A minibinder for bacterial ribosomal protein uS9

The starting design was a 67-residue minibinder with three helices, and it sat with the first and third against its target, the bacterial small ribosomal subunit protein uS9. All structures and binding outcomes described here were computed rather than measured.

Target sequence: MVKVDNRAYFYAVGKRKTARATVKLFPEGTGEIDVNGKKLSEWVDTDLMRVNVQQPLKVLGVKSDYDVVIRTSGGGKFAQAEAARLGIARALEKKNPEYRAQLKDEGLLTRDSRRKERKKPGLEGARRAKQFSKR

Starting design: PSLEDELDYLEELLEQAEDFEEKRRILEYFRDYRAKELSPEEREEFLETVKMYEEFIEEMEEAEEEQ

Structure prediction before any mutation:
Amino acid sequence: MVKVDNRAYFYAVGKRKTARATVKLFPEGTGEIDVNGKKLSEWVDTDLMRVNVQQPLKVLGVKSDYDVVIRTSGGGKFAQAEAARLGIARALEKKNPEYRAQLKDEGLLTRDSRRKERKKPGLEGARRAKQFSKR
Amino acid sequence: PSLEDELDYLEELLEQAEDFEEKRRILEYFRDYRAKELSPEEREEFLETVKMYEEFIEEMEEAEEEQ
Repeated sequence: MVKVDNRAYFYAVGKRKTARATVKLFPEGTGEIDVNGKKLSEWVDTDLMRVNVQQPLKVLGVKSDYDVVIRTSGGGKFAQAEAARLGIARALEKKNPEYRAQLKDEGLLTRDSRRKERKKPGLEGARRAKQFSKR
Repeated sequence: PSLEDELDYLEELLEQAEDFEEKRRILEYFRDYRAKELSPEEREEFLETVKMYEEFIEEMEEAEEEQ
């Protein structure tokens, strides 16, 4: 299991359909990946899921340089693995913006342009949106 | 609203929030009000994700306070 005490990390969220994954990316790791409190090998149902989750780290050649802690929710487990893959890719980009080009070339970063803004921008949002969108 | 649409809306607001307190208020709003607009099956899945985000936000806030 990943040791997290007194370790800085980069965080991101990934998504696929209704599946969501929260990701903490720890530099100076040993290549451990935990999902929902289990080792990655114990969490996945298929080798494809494991390959998908590890893909951002493998394409960058940094698999043994980081530890990753993931929580998933929603959708099916394969969609959760894809959500985790996106979350890891986004966290890697936050850690080192130079990773973006290679991650994008491999199709591992997704721009979610299906939604532009809020789904229900209405007067309900006015009293709450003023508090949230005031910047 | 579909479950995916509601999740996307929640996440857009979380990304725009200025601090962890605002993120918590957004999560409370969705948990207590918006979730009722979903079917019971979708609502259960939605609330599971909201709880995951609430825990995630709490963990990030604790980590920053230690620095």

On the binder's first helix, Asp8 and Glu11 formed salt bridges with target Lys15 and Arg20, while Leu3, Glu4 and Leu7 rested by the target loop holding Lys17 and Thr18. The third helix lay across the target's strands, with binder Glu45 at one end of the contact and Ala63 at the other. Each step made one replacement in the template, meaning the best design up to that point.

The first step was A63I, on the third helix, where the alanine rested against target Tyr9. The replacement was predicted to impair binding greatly. Isoleucine still touched that tyrosine, and binder Glu59 gained a salt bridge with target Arg71, so the contacts did not explain the loss. A side chain branching so near the backbone may have fitted poorly here.

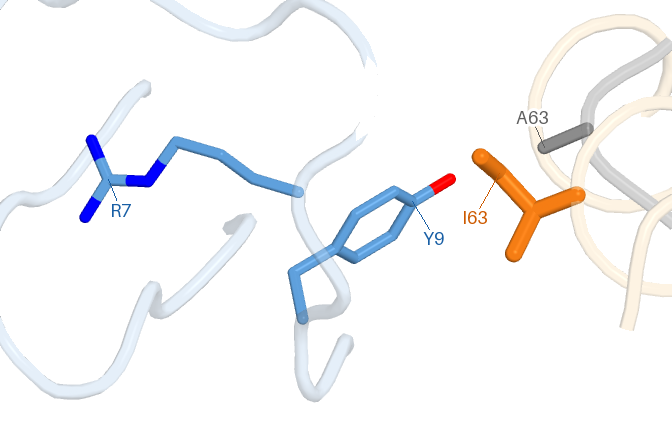
A63I beside target Arg7 and Tyr9, with the old side chain in gray, the new one in orange and target residues in blue. Only one of the repeated predictions is pictured each time, with dashes for its possible hydrogen bonds; some don't hold up in repeat predictions, and the text doesn't count them.

Y53W changed a tyrosine in the middle of the same helix that lay against target Val13, Arg20 and Thr22. Predicted binding was severely impaired. Of those partners, tryptophan kept only Val13, and the binder shifted, bringing its own Tyr9 against target Leu123. The larger ring system probably could not settle where the tyrosine had been.

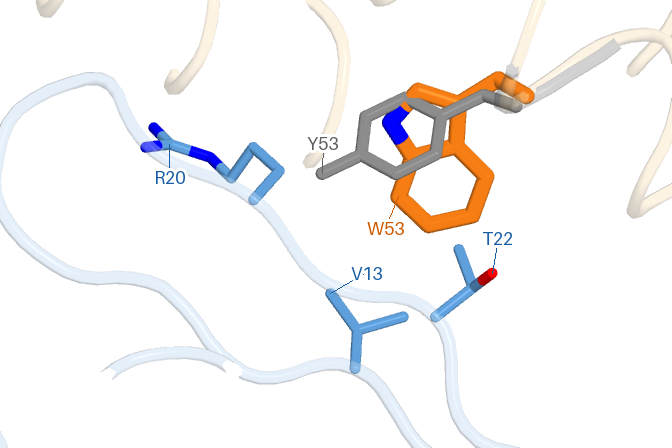
Y53W with target Val13, Arg20 and Thr22.

On the first helix, E4Y replaced a glutamate that leaned on target Lys17. This was predicted to impair binding. The tyrosine reached target Lys17, Thr18 and Arg114, but the binder moved, and its Asp8 lost the salt bridge to target Lys15, against which binder Glu11 now packed. The added contacts apparently did not make up for the movement or the lost negative charge.

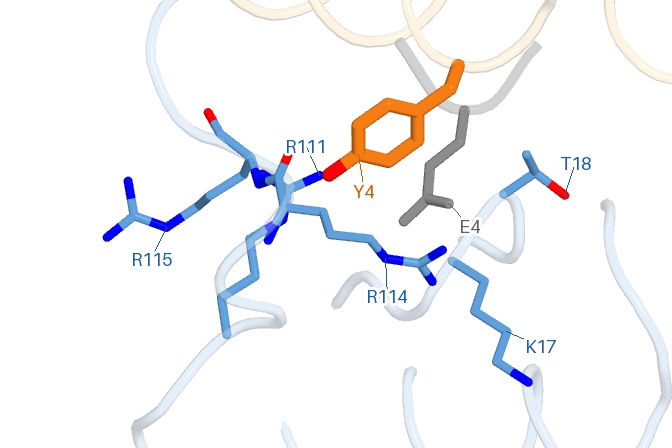
E4Y with target Lys17, Thr18, Arg111, Arg114 and Arg115.

Y29D altered a tyrosine on the second helix that had no consistent partner on the target. Predicted binding stayed about level, and the template was kept. In a shifted pose, the aspartate met target Gln131, a contact that seemed to bring no net benefit.

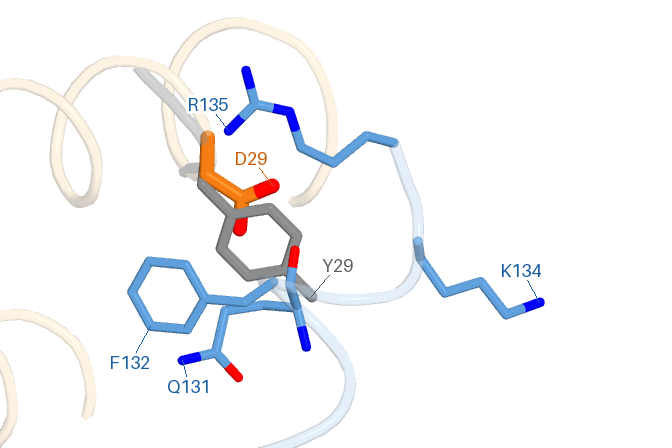
Y29D, with the old binder overlaid on the new pose, near target Gln131, Phe132, Lys134 and Arg135.

Nearby, R25M replaced an arginine that only grazed target Phe132. It made little difference to modelled binding and was not retained. Methionine brushed target Lys130, and binder Tyr9 picked up a contact with target Pro121. Neither side chain at position 25 engaged the target firmly, which probably explained the tolerance.

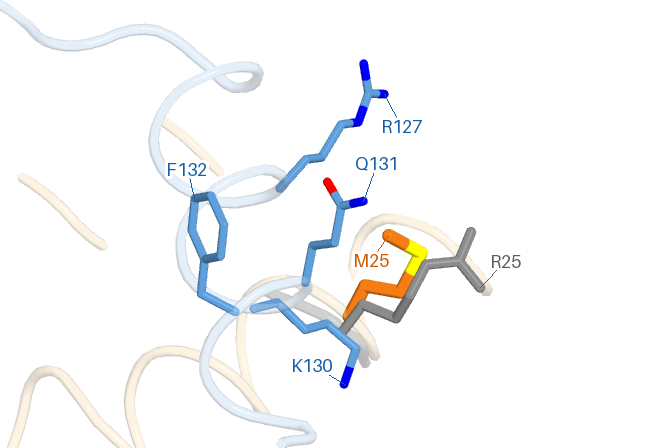
R25M near target Arg127, Lys130, Gln131 and Phe132.

D8I put isoleucine in place of the first-helix aspartate that paired with target Lys15 and Arg20. Binding was predicted to be essentially unchanged, and the template kept its aspartate. The binder repositioned, with the isoleucine against target Arg115 and binder Glu11 packing against target Lys15. Since Glu11 served the same basic residues, it may have covered for the missing charge.

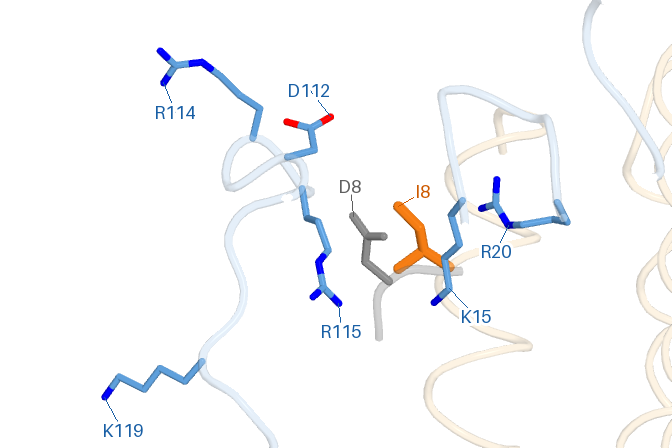
D8I among target residues including Lys15, Arg20 and Arg115.

Next came E45L, early in the third helix. The glutamate hydrogen-bonded to target Thr18 and the backbone of Gly75, and lay against Gly74. The calculation indicated a large impairment of binding. Leucine found no lasting contact, the pose changed, and binder Asp8 traded its salt bridge with target Lys15 for one with Arg111. The glutamate had likely anchored the helix to these loops through bonds that a hydrocarbon side chain could not make.

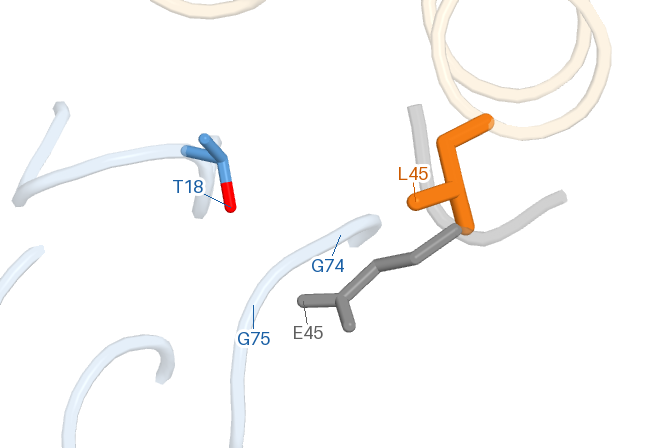
E45L with target Thr18, Gly74 and Gly75.

Farther along that helix, M60P replaced a methionine nestled against target Tyr9 and Tyr11. It was predicted to impair binding heavily. The variant could not be placed on the target with confidence, so its contacts were unknown. Proline, lacking the backbone hydrogen that a helix uses for bonding, probably distorted this stretch.

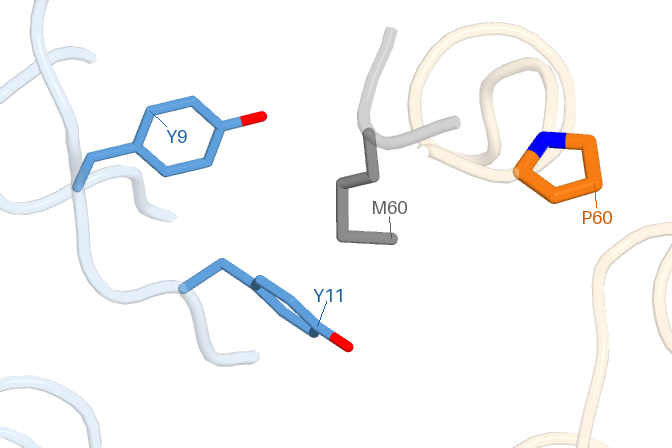
M60P, with the variant overlaid on the earlier design's pose, beside target Tyr9 and Tyr11.

E11I changed the first-helix glutamate that formed salt bridges with target Lys15 and Arg20 and also lay along that arginine. Here the predicted impairment of binding was large. No reliable bound arrangement emerged. Isoleucine had been tolerated at binder position 8, so the comparison suggested that Glu11 was the more important acid for this basic patch.

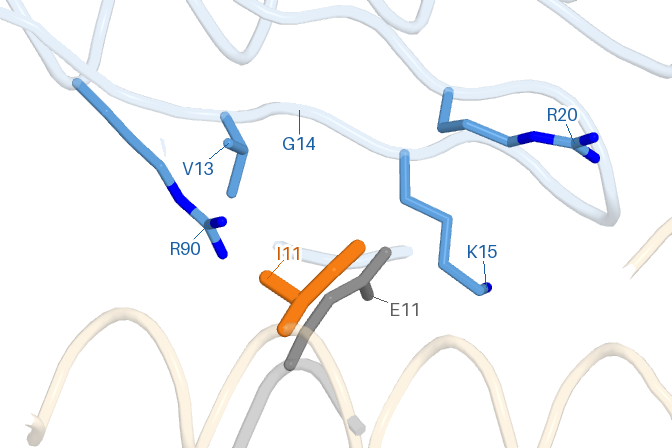
E11I with target Val13, Gly14, Lys15, Arg20 and Arg90.

In Q16R, the original glutamine sat late in the first helix without any persistent target contact. The replacement was predicted neither to improve nor to impair binding appreciably, and it was set aside. Arginine found no stable partner either, although the binder shifted and its Glu59 paired with target Arg71. The position appeared to lie outside the working interface.

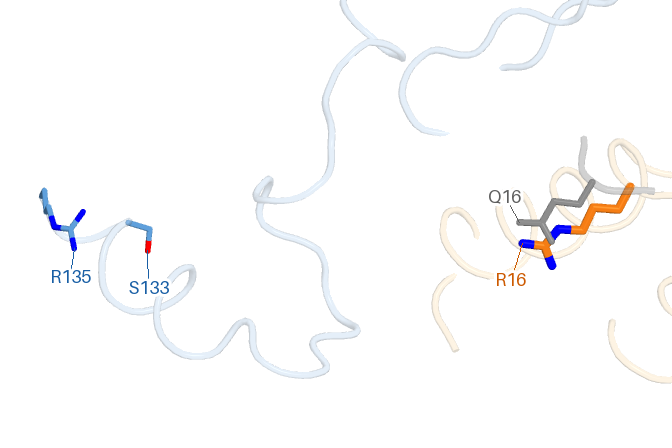
Q16R near target Ser133 and Arg135.

L7G exchanged a first-helix leucine, which rested on target Thr18 and Arg20, for glycine. Modelled binding was sharply impaired. Glycine made only glancing contact with that arginine, and the binder moved. Lost packing was a likely cause, and glycine's flexibility may also have loosened the helix.

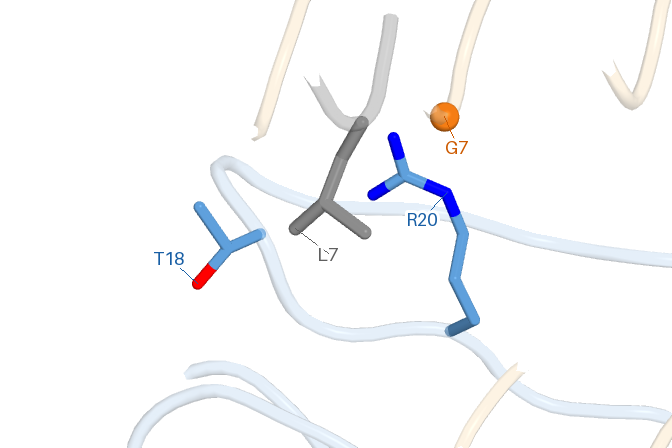
L7G with target Thr18 and Arg20.

A63H returned to the third-helix alanine that touched target Tyr9. This replacement was predicted to improve binding, and the variant became the template. Histidine kept the tyrosine contact and added a hydrogen bond to the backbone of target Arg7. Its flat, polar ring may have suited this loop better than either the small alanine or the branched, nonpolar isoleucine.

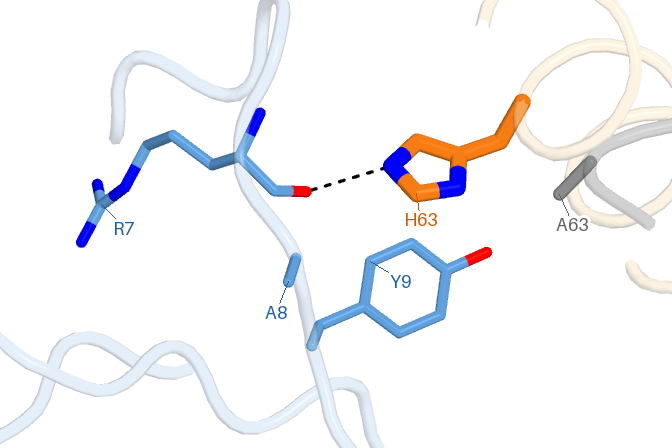
A63H with target Arg7, Ala8 and Tyr9.

With His63 in the template, E48K reversed the charge of a third-helix glutamate that just skimmed target Ser73. Predicted binding hardly moved, so the glutamate stayed. Lysine touched the serine just as lightly, while binder Arg25 gained a contact with target Arg135. Charge seemed to matter little at this edge of the interface.

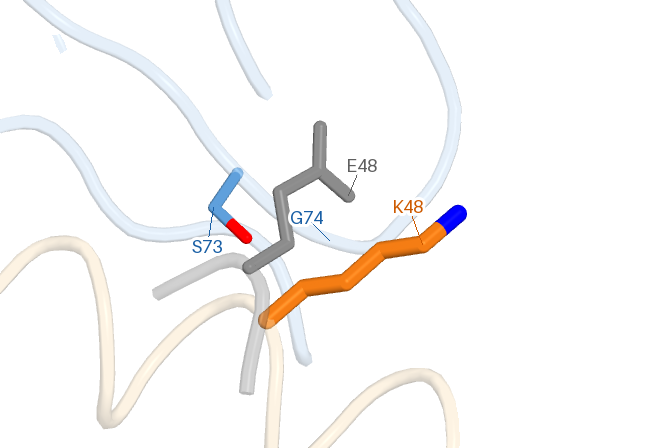
E48K beside target Ser73 and Gly74.

E66A replaced a glutamate near the binder's C terminus that had no regular contact with the target. The computed outcome was much the same as the template's, and the change was not carried forward. Although the pose shifted, alanine also stayed clear of the target, suggesting that this side chain contributed little.

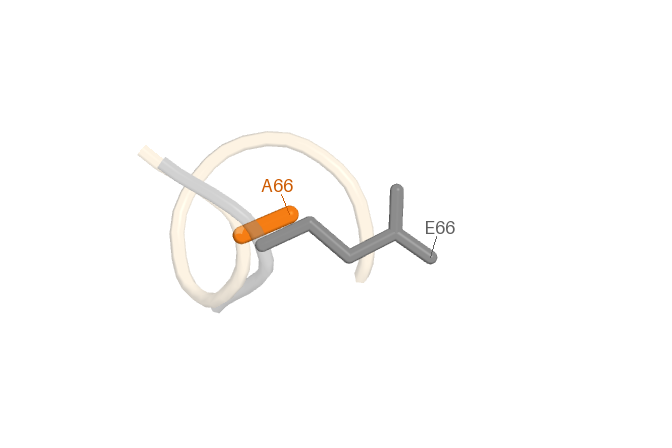
E66A, with the old binder overlaid on the new pose and no target residue near enough to draw.

M52Q changed a third-helix methionine that lay among target Arg20, Thr22, Arg71, Thr72 and Ser73. Binding was predicted to be greatly impaired. The model offered no trustworthy placement for the variant. Glutamine was similar in length, but its polar amide was probably a poor substitute for methionine's pliable, nonpolar end in this closely packed site.

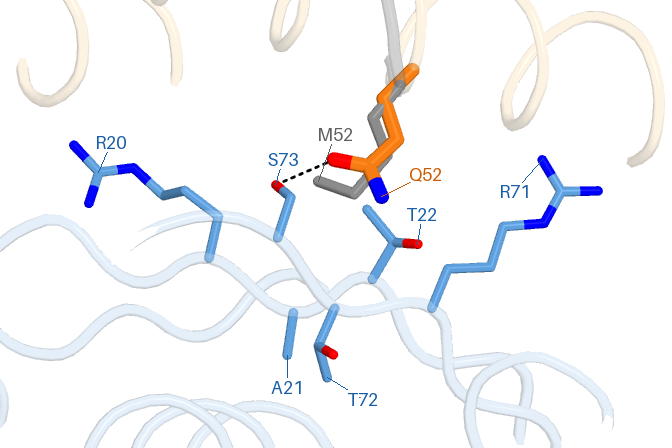
M52Q with target Arg20, Ala21, Thr22, Arg71, Thr72 and Ser73.

M60N revisited the methionine lying against target Tyr9 and Tyr11. The prediction was improved binding, and Asn60 joined His63 in the template. Asparagine hydrogen-bonded to target Tyr9 while still touching Tyr11. Binder Phe56 gained contacts with target Ala12, Val13 and Val23, although binder His63 lost its bond to the backbone of target Arg7. The shorter, polar side chain may have let the helix settle closer to the strands without the distortion expected from proline.

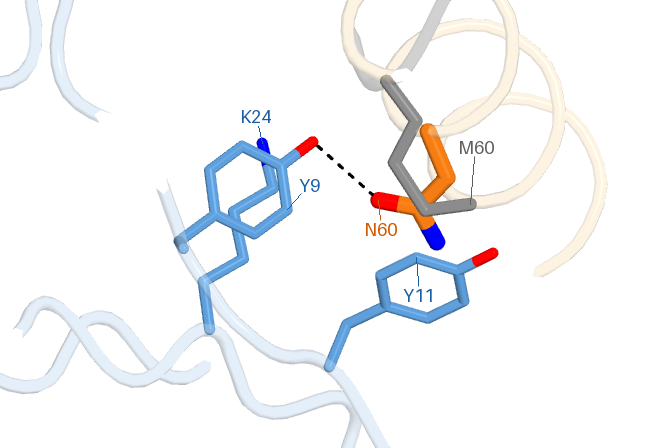
M60N with target Tyr9, Tyr11 and Lys24.

The best design overall was therefore M60N/A63H. It was predicted to bind far better than the starting design, and its interface was modelled with confidence.

Final design: PSLEDELDYLEELLEQAEDFEEKRRILEYFRDYRAKELSPEEREEFLETVKMYEEFIEENEEHEEEQ

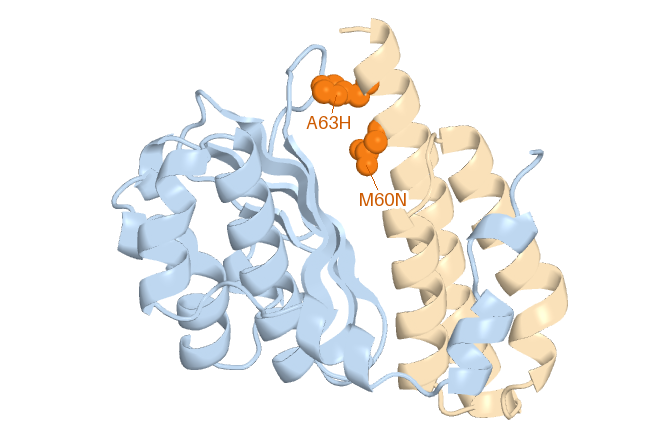
The whole final complex, with the target in pale blue, the binder in pale orange and the side chains of M60N/A63H as orange spheres.

So what did this target want from a binder? On the first helix, the predictions favored an acid at position 11, facing target Lys15 and Arg20, and a hydrophobic side chain such as leucine at position 7. Glutamate was preferred to tyrosine at position 4. On the third helix, they favored a hydrogen-bonding glutamate at 45 for the loops around target Thr18 and Gly75, then methionine at 52 and tyrosine at 53 against the strands. Binder Thr49, Phe56 and Glu59 also belonged to this surface, though no step tested them. Near target Tyr9 and Tyr11, the preference was for side chains able both to pack and to hydrogen-bond, namely asparagine at 60 and histidine at 63.

Binder positions 8, 16, 25, 29, 48 and 66 each tolerated the one replacement tried. The predictions argued for avoiding nonpolar substitutes for the acids at 11 and 45, glycine at 7, a polar amide at 52, a larger ring at 53, proline at 60 and a branched side chain like isoleucine at 63.